# An antibody Fv against a DnaA C-terminal domain-containing protein

The binder covers a mostly helical surface of its target, a chromosomal replication initiator DnaA C-terminal domain-containing protein. This surface mixes aliphatic side chains with polar and basic ones and takes in a few loop residues. All structures and binding outcomes here come from computation, and none has been measured.

Target: MNDKEKELWRVIDNVIKCCAIELQNGELSITREDVLGKSRAENLVMARCMVVEQMIHAGFSITTIATVLNRTVSAVRHLSKMSYTYISTSRVYRLATAQATLLNKDVEPICI

Starting Fv: VH: QVQLQESGPGLVAPSQSLSITCTVSGFSLSDNFLNWVRQPPGKGLEWLGMINPFDQARYNSALKSRLSISKDNSKSQVFLKMNSLHTDDTARYYCARERFYYLPYWGQGTTLTVSS VL: DIVLTQSPASLSASVGETVTITCRASGNLLLRLAWYQQKQGKSPQLLVYYASNLADGVPSRFSGSGSGTQYSLKINSLQPDDFGSYYCQHIGTPPGTFGGGTKLEIK

Modelled complex:
């Protein structure tokens, strides 16, 4: 696994960790497969939204995000829009995002 | 080297519309967040809005009905448009690049005077 | 919307003194608070991000602290270059907002 791929998965894993703690009330584990999957469970939709938001802030391209999530660019755009909605309406989403940002703020941006 | 430079008309009459351009270099607008901030003479900083890589914008609640933020990625330009100008809109207007919910890079700003 | 209340609005101090500026928020910021310095006629410059992290090149006599709704910027051993205006800022929950500012003047 090259250095760019390691950084990418570090961002995703940090989001998964924070979501498991804050969105699941500590009850359910979220896996990489859950994030990449197609379940419409709200906790998993929130996790995907948060992955998109954190990866954009870390400097990954939209094409890279779409590829990693096994989704279209249009789906990634939708997840980004939903993230703003969750930020406005969900206290637990805001808390998880803030914790994920604390873990991810030192990730080096990877252009292309 | 990250650089941002604002440009605008300088002087505009009340009730008219404003367009201020932020030209950037050293980073891509397709992958970055851009914010607009203004400062009236002798007063504090006021956040106006932001635009993300997907052209999704958010605005200051009090000004939302008069503001529009758009961009042209190929020209490396972000546009702030404001309608129905008042003399209270007289200010220095800044653009700033956001990273993880803070603003490490600012332009020098451009002054807009709204006067008859 | 988050409201940030800075205090004091203005402050006079001498070189060598230690000063503290506070920023109170109407809701929990979850450490997503930044501090900026603005000198007369210049653009704002980032001092502190994420409540307590110093931006590159900022002297260690500056420090940020706080959590929840209460945050502070402390300036030890004031230097002549430190006089100007200071702003706290939050953009973690749109819409973004700035504190009202603190003008730090030489006594």
């Amino acid at each position: 696994m090259n250095d760019k791929e390691k950084e990418l998965w570090r961002v995703i894993d940090n989001v998964i960790k924070c979501c498991a703690i804050e969105l699941q009330n500590g009850e359910l584990s979220i896996t990489r497969e859950d994030v990449l999957g197609k379940s419409r469970a709200e906790n998993l939709v929130m996790a995907r939204c948060m992955v998109v938001e954190q990866m954009i802030h870390a400097g990954f391209s939209i094409t890279t995000i779409a590829t990693v999530l096994n989704r279209t660019v249009s789906a990634v755009r939708h997840l980004s829009k939903m993230s703003y909605t969750y930020i406005s309406t969900s206290r637990v989403y805001r808390l998880a995002t803030a914790q994920a940002t604390l873990l991810n703020k030192d990730v080096e941006p990877i252009c292309i | 080297q990250v650089q941002l430079q604002e440009s605008g008309p300088g002087l505009v009459a009340p009730s008219q519309s404003l367009s201020i351009t932020c030209t950037v270099s050293g980073f891509s607008l397709s992958d970055n967040f851009l914010n607009w901030v203004r400062q009236p003479p002798g007063k504090g900083l006021e956040w106006l809005g932001m635009i993300n890589p997907f052209d999704q914008a958010r605005y200051n609640s009090a000004l939302k009905s008069r503001l529009s933020i758009s961009k042209d990625n190929s020209k490396s330009q972000v546009f702030l448009k404001m309608n129905s100008l008042h003399t209270d809109d007289t200010a220095r207007y800044y653009c700033a690049r956001e990273r993880f919910y803070y603003l490490p890079y600012w332009g020098q700003g451009t002054t807009l005077t709204v006067s008859s | 919307d988050i409201v940030l209340t800075q205090s004091p609005a203005s402050l006079s101090a001498s070189v060598g003194e230690t000063v503290t500026i506070t920023c109170r928020a109407s809701g929990n910021l979850l450490l997503r608070l930044a501090w900026y310095q603005q000198k007369q006629g210049k653009s704002p410059q980032l001092l502190v991000y994420y409540a307590s992290n110093l931006a590159d090149g900022v002297p260690s006599r500056f420090s940020g602290s706080g959590s929840g709704t209460q945050y502070s910027l402390k300036i030890n051993s004031l230097q002549p270059d430190d006089f100007g205006s200071y702003y706290c800022q939050h953009i973690g929950t749109p819409p973004g907002t700035f504190g009202g500012g603190t003008k730090l003047e030489i006594k």

Numbering runs sequentially along each chain. Residues marked VH or VL belong to the binder, and all others to the target. Each mutant is built on and compared with the current lead, the best design so far.

## CDR-H2 and CDR-H1

VH Q56V replaces a glutamine that rests against Lys81. The change is predicted to be strongly beneficial, and this mutant becomes the current lead. The valine touches both Lys81 and Tyr84, and VH Asn52 gains a hydrogen bond to Ser80, although VL Tyr50 loses one to the Ala98 backbone. A compact nonpolar side chain probably suits the tyrosine ring and the lysine's aliphatic stem.

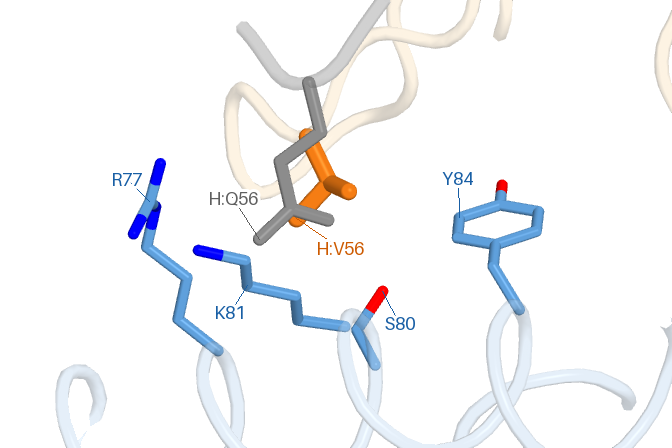
VH Q56V near Ser80, Lys81 and Tyr84, with the old side chain gray, the new one orange and target residues blue. In every panel, a dashed line is a polar contact in that particular model; only those that persist from model to model count as bonds in the text.

The next mutant combines VH N52R and D55G. VH Asn52 hydrogen-bonds to Ser80 and Tyr84, while VH Asp55 only grazes Arg77. The pair is predicted to be strongly deleterious, and no reliable binding pose emerges. Arginine may be too long for the site, or glycine may loosen the loop, but the effects cannot be separated.

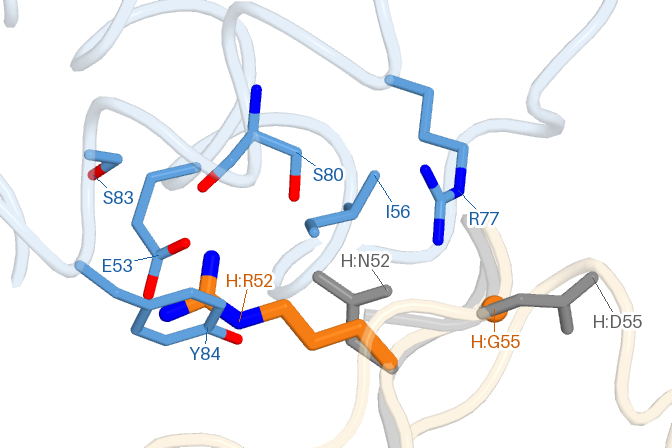
VH N52R and D55G overlaid on the lead's pose, near Arg77, Ser80 and Tyr84.

VH S30D alters a serine at the edge of contact with Ile62. This change is predicted to be neutral and is not kept. Aspartate is just as distant, and VH Asp31 loses its contact with Ser61. The position seems peripheral enough to tolerate a charge.

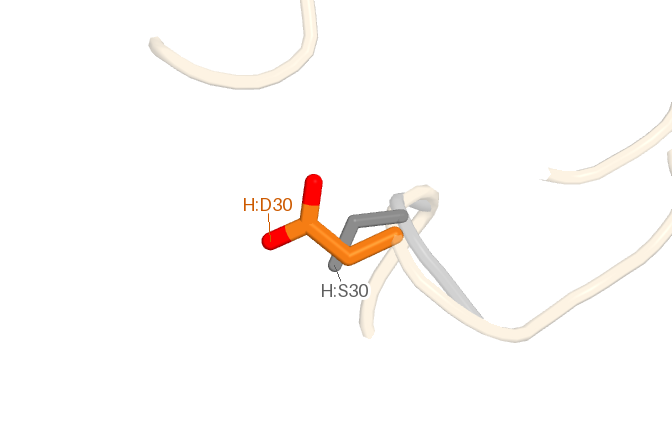
VH S30D, with no target residue near enough to draw.

VH D31H and P53W are made together, replacing an aspartate against Ser61 and a proline against Ile56. The prediction is strongly deleterious, with no dependable pose. Both new side chains are bulkier, so crowding is plausible, though this mutant cannot show which is responsible.

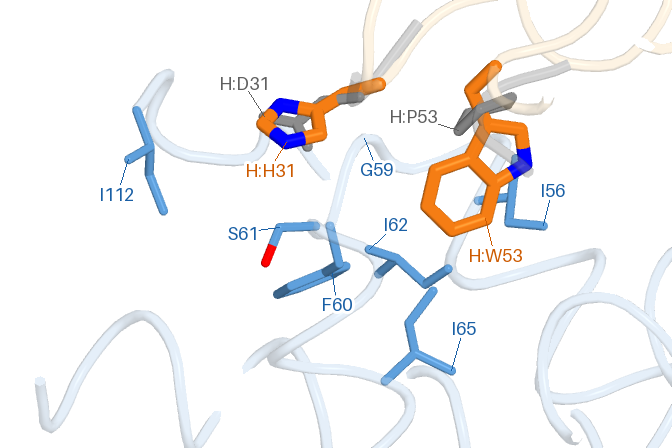
VH D31H and P53W near Ile56, Ser61 and Ile62.

VH F33N removes a ring that lies on Ile56 and His57. It is predicted to be beneficial and joins Q56V in the current lead. Asparagine hardly reaches either residue, and VH Phe54 loses contact with Ser80, so the contacts do not explain the gain.

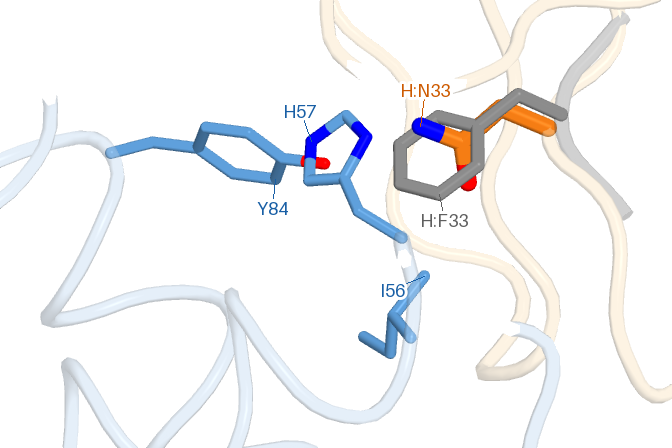
VH F33N beside Ile56, His57 and Tyr84.

## The sites around Ile62 and His57

VH F54R and F100Y change two phenylalanines at once. VH Phe54 sits among Ile56, Ile62, Ile65, Val73, Val76 and Arg77, with a backbone hydrogen bond to Arg77. VH Phe100 lies against His57, Ala58, Thr101, Asn104 and Lys105, and its backbone hydrogen-bonds to His57. This mutant is predicted to be strongly deleterious and cannot be placed with confidence. A positive charge in an aliphatic pocket beside Arg77 is a likely problem, but the tyrosine could also contribute.

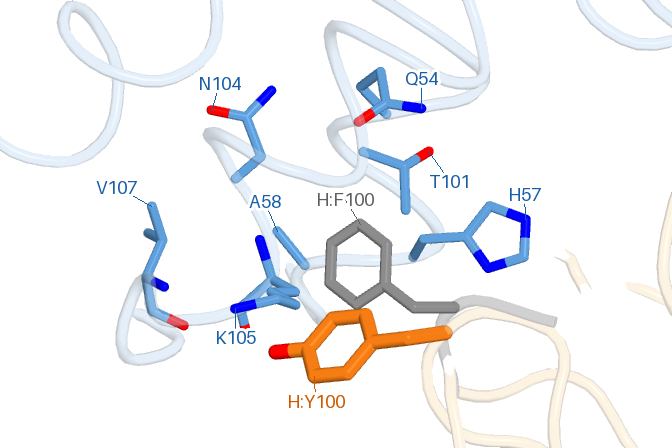
VH F100Y overlaid on the lead's pose, near His57, Ala58, Thr101, Asn104 and Lys105.

Another mutant pairs VH S30H with F100E. In the current lead, VH Ser30 shares a backbone hydrogen bond with Ile62, and VH Phe100 occupies its site between His57 and Lys105. Together the changes are predicted to be strongly deleterious. Histidine keeps the bond and adds packing on Ile62, and VL Pro94 meets Tyr84, but glutamate only brushes His57, Ala58 and Lys105. Loss of the ring's packing is the likelier cause.

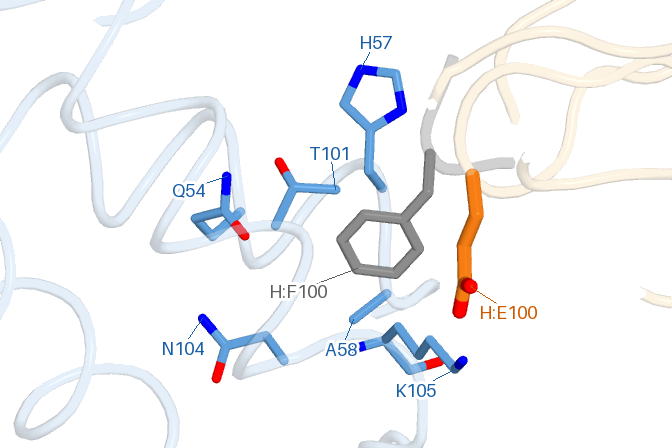
VH F100E among His57, Ala58, Thr101, Asn104 and Lys105.

VH F100L changes the same ring alone, to an aliphatic side chain. Leucine is predicted to be strongly deleterious. It still touches His57 and Lys105, but gives up Ala58, Thr101, Asn104 and the backbone hydrogen bond. Hydrophobicity alone appears insufficient, and the site probably needs the breadth of a flat ring.

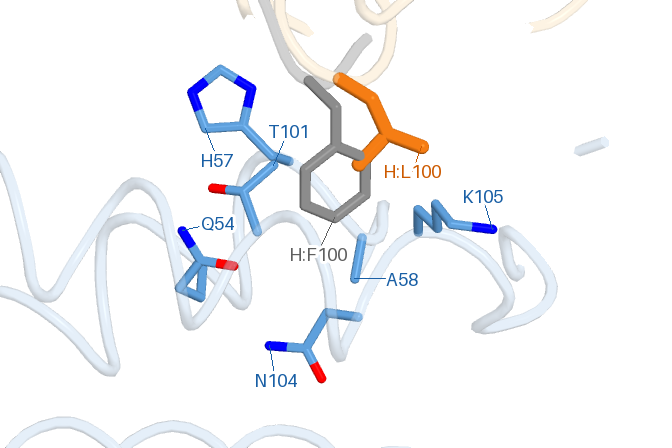
VH F100L among His57, Ala58, Thr101, Asn104 and Lys105.

VH F54Y adds a hydroxyl to the ring that reaches Ile65, Val73 and Val76. Even this small addition is predicted to be strongly deleterious, leaving the pose uncertain. The pocket may have neither room nor a hydrogen-bonding partner for a polar tip.

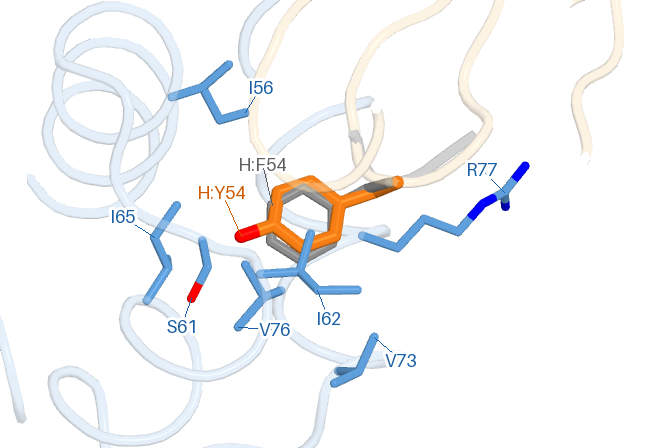
VH F54Y overlaid on the lead's pose, near Ile56, Ile62, Ile65, Val73 and Val76.

VH P53W, now by itself, replaces the proline that contacts Ile56. The predicted effect is strongly deleterious, again without a credible pose. Tryptophan could therefore account for the earlier result with D31H. It may crowd the target or remove a backbone constraint that positions VH Phe54.

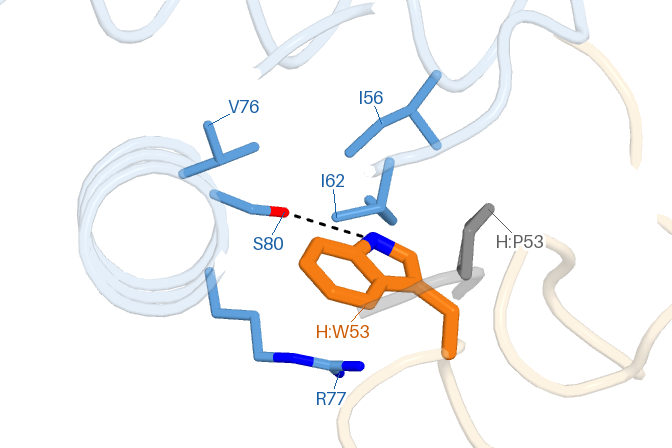
VH P53W near Ile56, Ile62, Val76, Arg77 and Ser80.

## The light-chain contacts and CDR-H2

VL Y50R replaces a tyrosine lying across Thr101, Leu102 and Lys105. The change is predicted to be strongly deleterious. Arginine retains only the packing on Leu102 and brings its positive charge close to Lys105. VH Phe100 also loses Asn104, while VL Pro94 gains Tyr84. Repulsion and reduced packing probably both contribute.

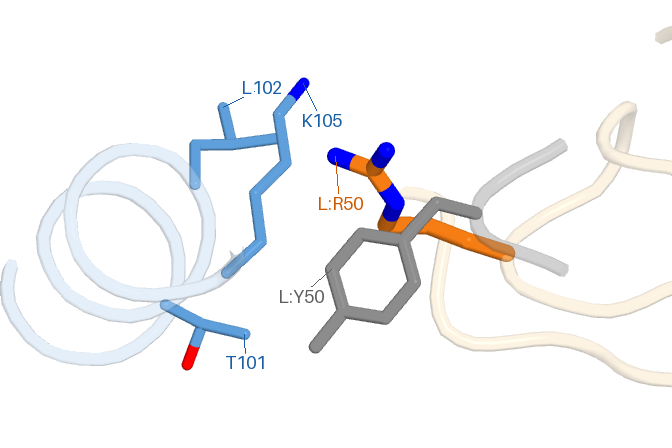
VL Y50R beside Thr101, Leu102 and Lys105.

VH F54I puts a branched aliphatic residue in place of the ring in the Ile62 pocket. It is predicted to be deleterious, though less so than tyrosine. Isoleucine keeps Ile62, Val76 and Arg77, including the backbone bond, and adds Ser80, but misses Ile56, Ile65 and Val73. Elsewhere, VH Asn52 loses its bond to Tyr84, which VL Pro94 now touches. The side chain seems suitably nonpolar but too short to fill the pocket.

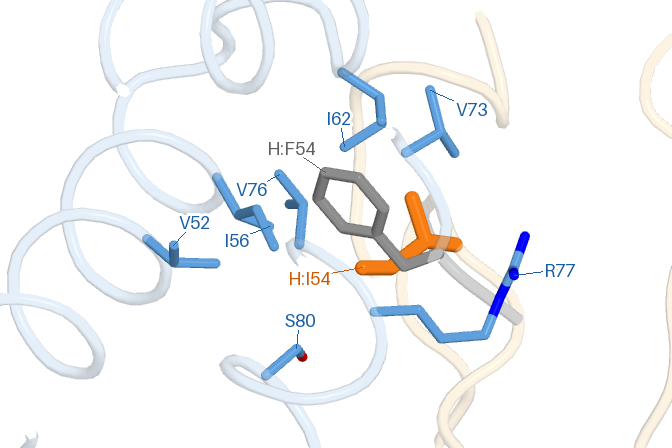
VH F54I near Ile56, Ile62, Val73, Val76, Arg77 and Ser80.

VH N52D swaps the amide that bonds to Ser80 and Tyr84 for a carboxylate. The mutant is predicted to be deleterious. Both bonds disappear, VH Met50 leaves Tyr84, and VH Phe54 trades Ile56 and Ile65 for Ser80. New contacts from VH Asp31 to the Ile62 backbone and from VL Tyr49 to Lys105 evidently do not compensate. The site may need a small, neutral group that can donate hydrogen bonds.

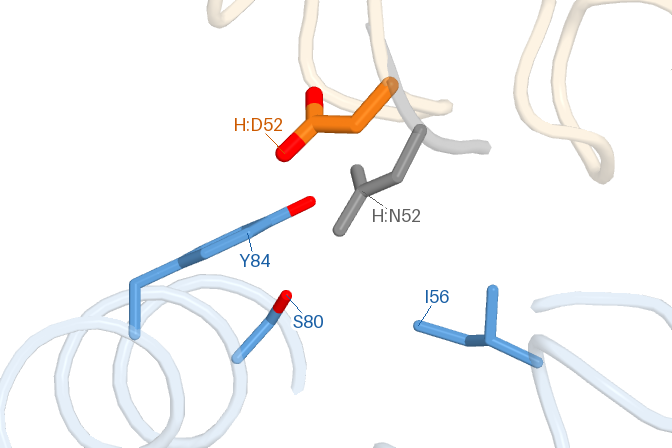
VH N52D beside Ile56, Ser80 and Tyr84.

VH F54V comes with VL P94W, replacing the pocket phenylalanine and a proline that skims Tyr84 and Ile87. This combination is predicted to be strongly deleterious. Valine holds only Ile62 and Arg77, and tryptophan makes just glancing contacts. VH Arg58 gains a bond to the Tyr84 backbone and VL Thr93 meets Arg94, but VH Asn52 loses its Tyr84 bond. An underfilled pocket would fit the isoleucine result, although neither change is tested alone.

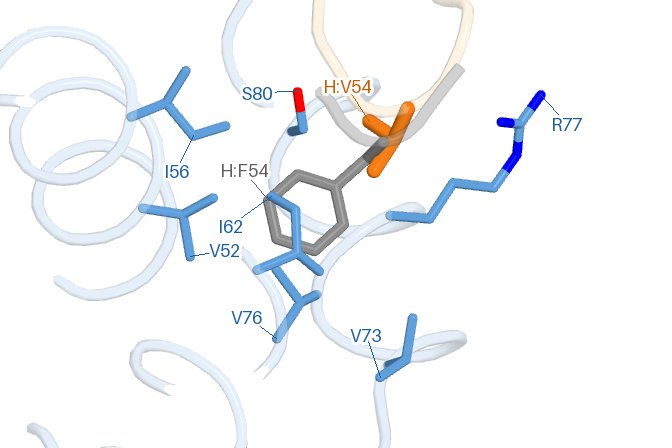
VH F54V near Ile56, Ile62, Val73, Val76 and Arg77.

## CDR-H1 and the loop around Ser61

VH S30D and D31M are combined. In the current lead, VH Ser30 makes its backbone bond with Ile62 and VH Asp31 rests on Gly59. The pair is predicted to be beneficial, and both changes are kept. The new aspartate preserves the bond and packs against Ile62, while methionine reaches Ser61 and Cys111. Its long, flexible, nonpolar side chain may supply the gain, since S30D alone is neutral on an earlier lead, but D31M is never isolated.

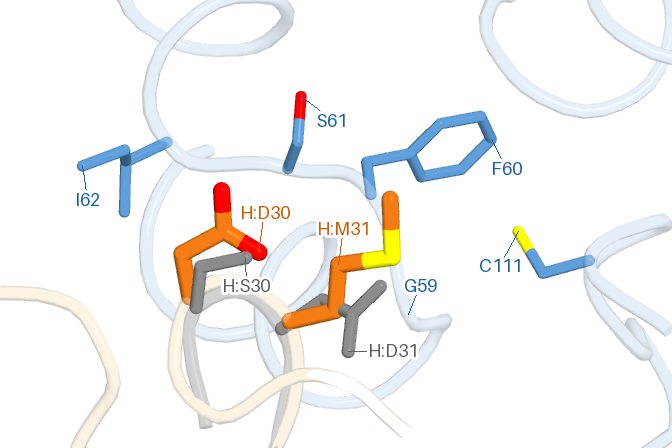
VH S30D and D31M near Gly59, Ser61, Ile62 and Cys111.

## The whole interface

The best design overall carries VH S30D, D31M, F33N and Q56V, with VL unchanged. It is predicted to bind far better than the starting Fv, and its modelled interface is confident.

Final Fv: VH: QVQLQESGPGLVAPSQSLSITCTVSGFSLDMNNLNWVRQPPGKGLEWLGMINPFDVARYNSALKSRLSISKDNSKSQVFLKMNSLHTDDTARYYCARERFYYLPYWGQGTTLTVSS VL: DIVLTQSPASLSASVGETVTITCRASGNLLLRLAWYQQKQGKSPQLLVYYASNLADGVPSRFSGSGSGTQYSLKINSLQPDDFGSYYCQHIGTPPGTFGGGTKLEIK

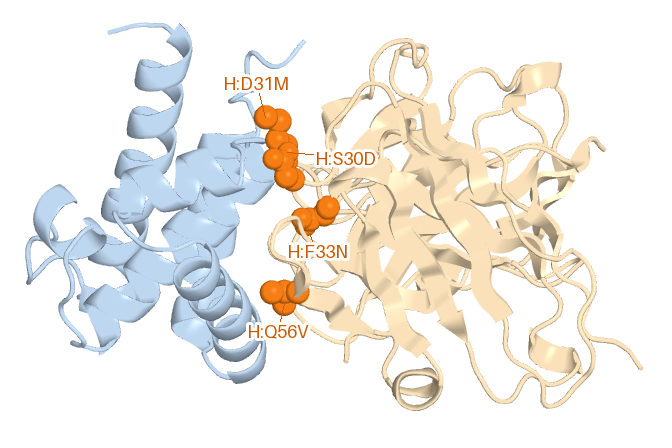
The final complex, with the target pale blue, the binder pale orange and the side chains that differ from the start as orange spheres.

The predictions favor phenylalanine at VH 54, filling the aliphatic pocket around Ile62, and at VH 100, spanning His57 to Lys105. They also favor VL Tyr50 across Thr101, Leu102 and Lys105, a neutral hydrogen-bonding amide at VH 52 facing Ser80 and Tyr84, and proline at VH 53. VH Arg99 and Tyr101 provide further modelled hydrogen bonds but are never varied.

Around these anchors, the predictions favor a compact nonpolar residue at VH 56, asparagine over phenylalanine at VH 33, and aspartate with methionine at VH 30 and 31. They disfavor smaller or more polar residues at VH 54, nonaromatic ones at VH 100, charge at VH 52, tryptophan at VH 53, and a positive charge at VL 50 beside Lys105.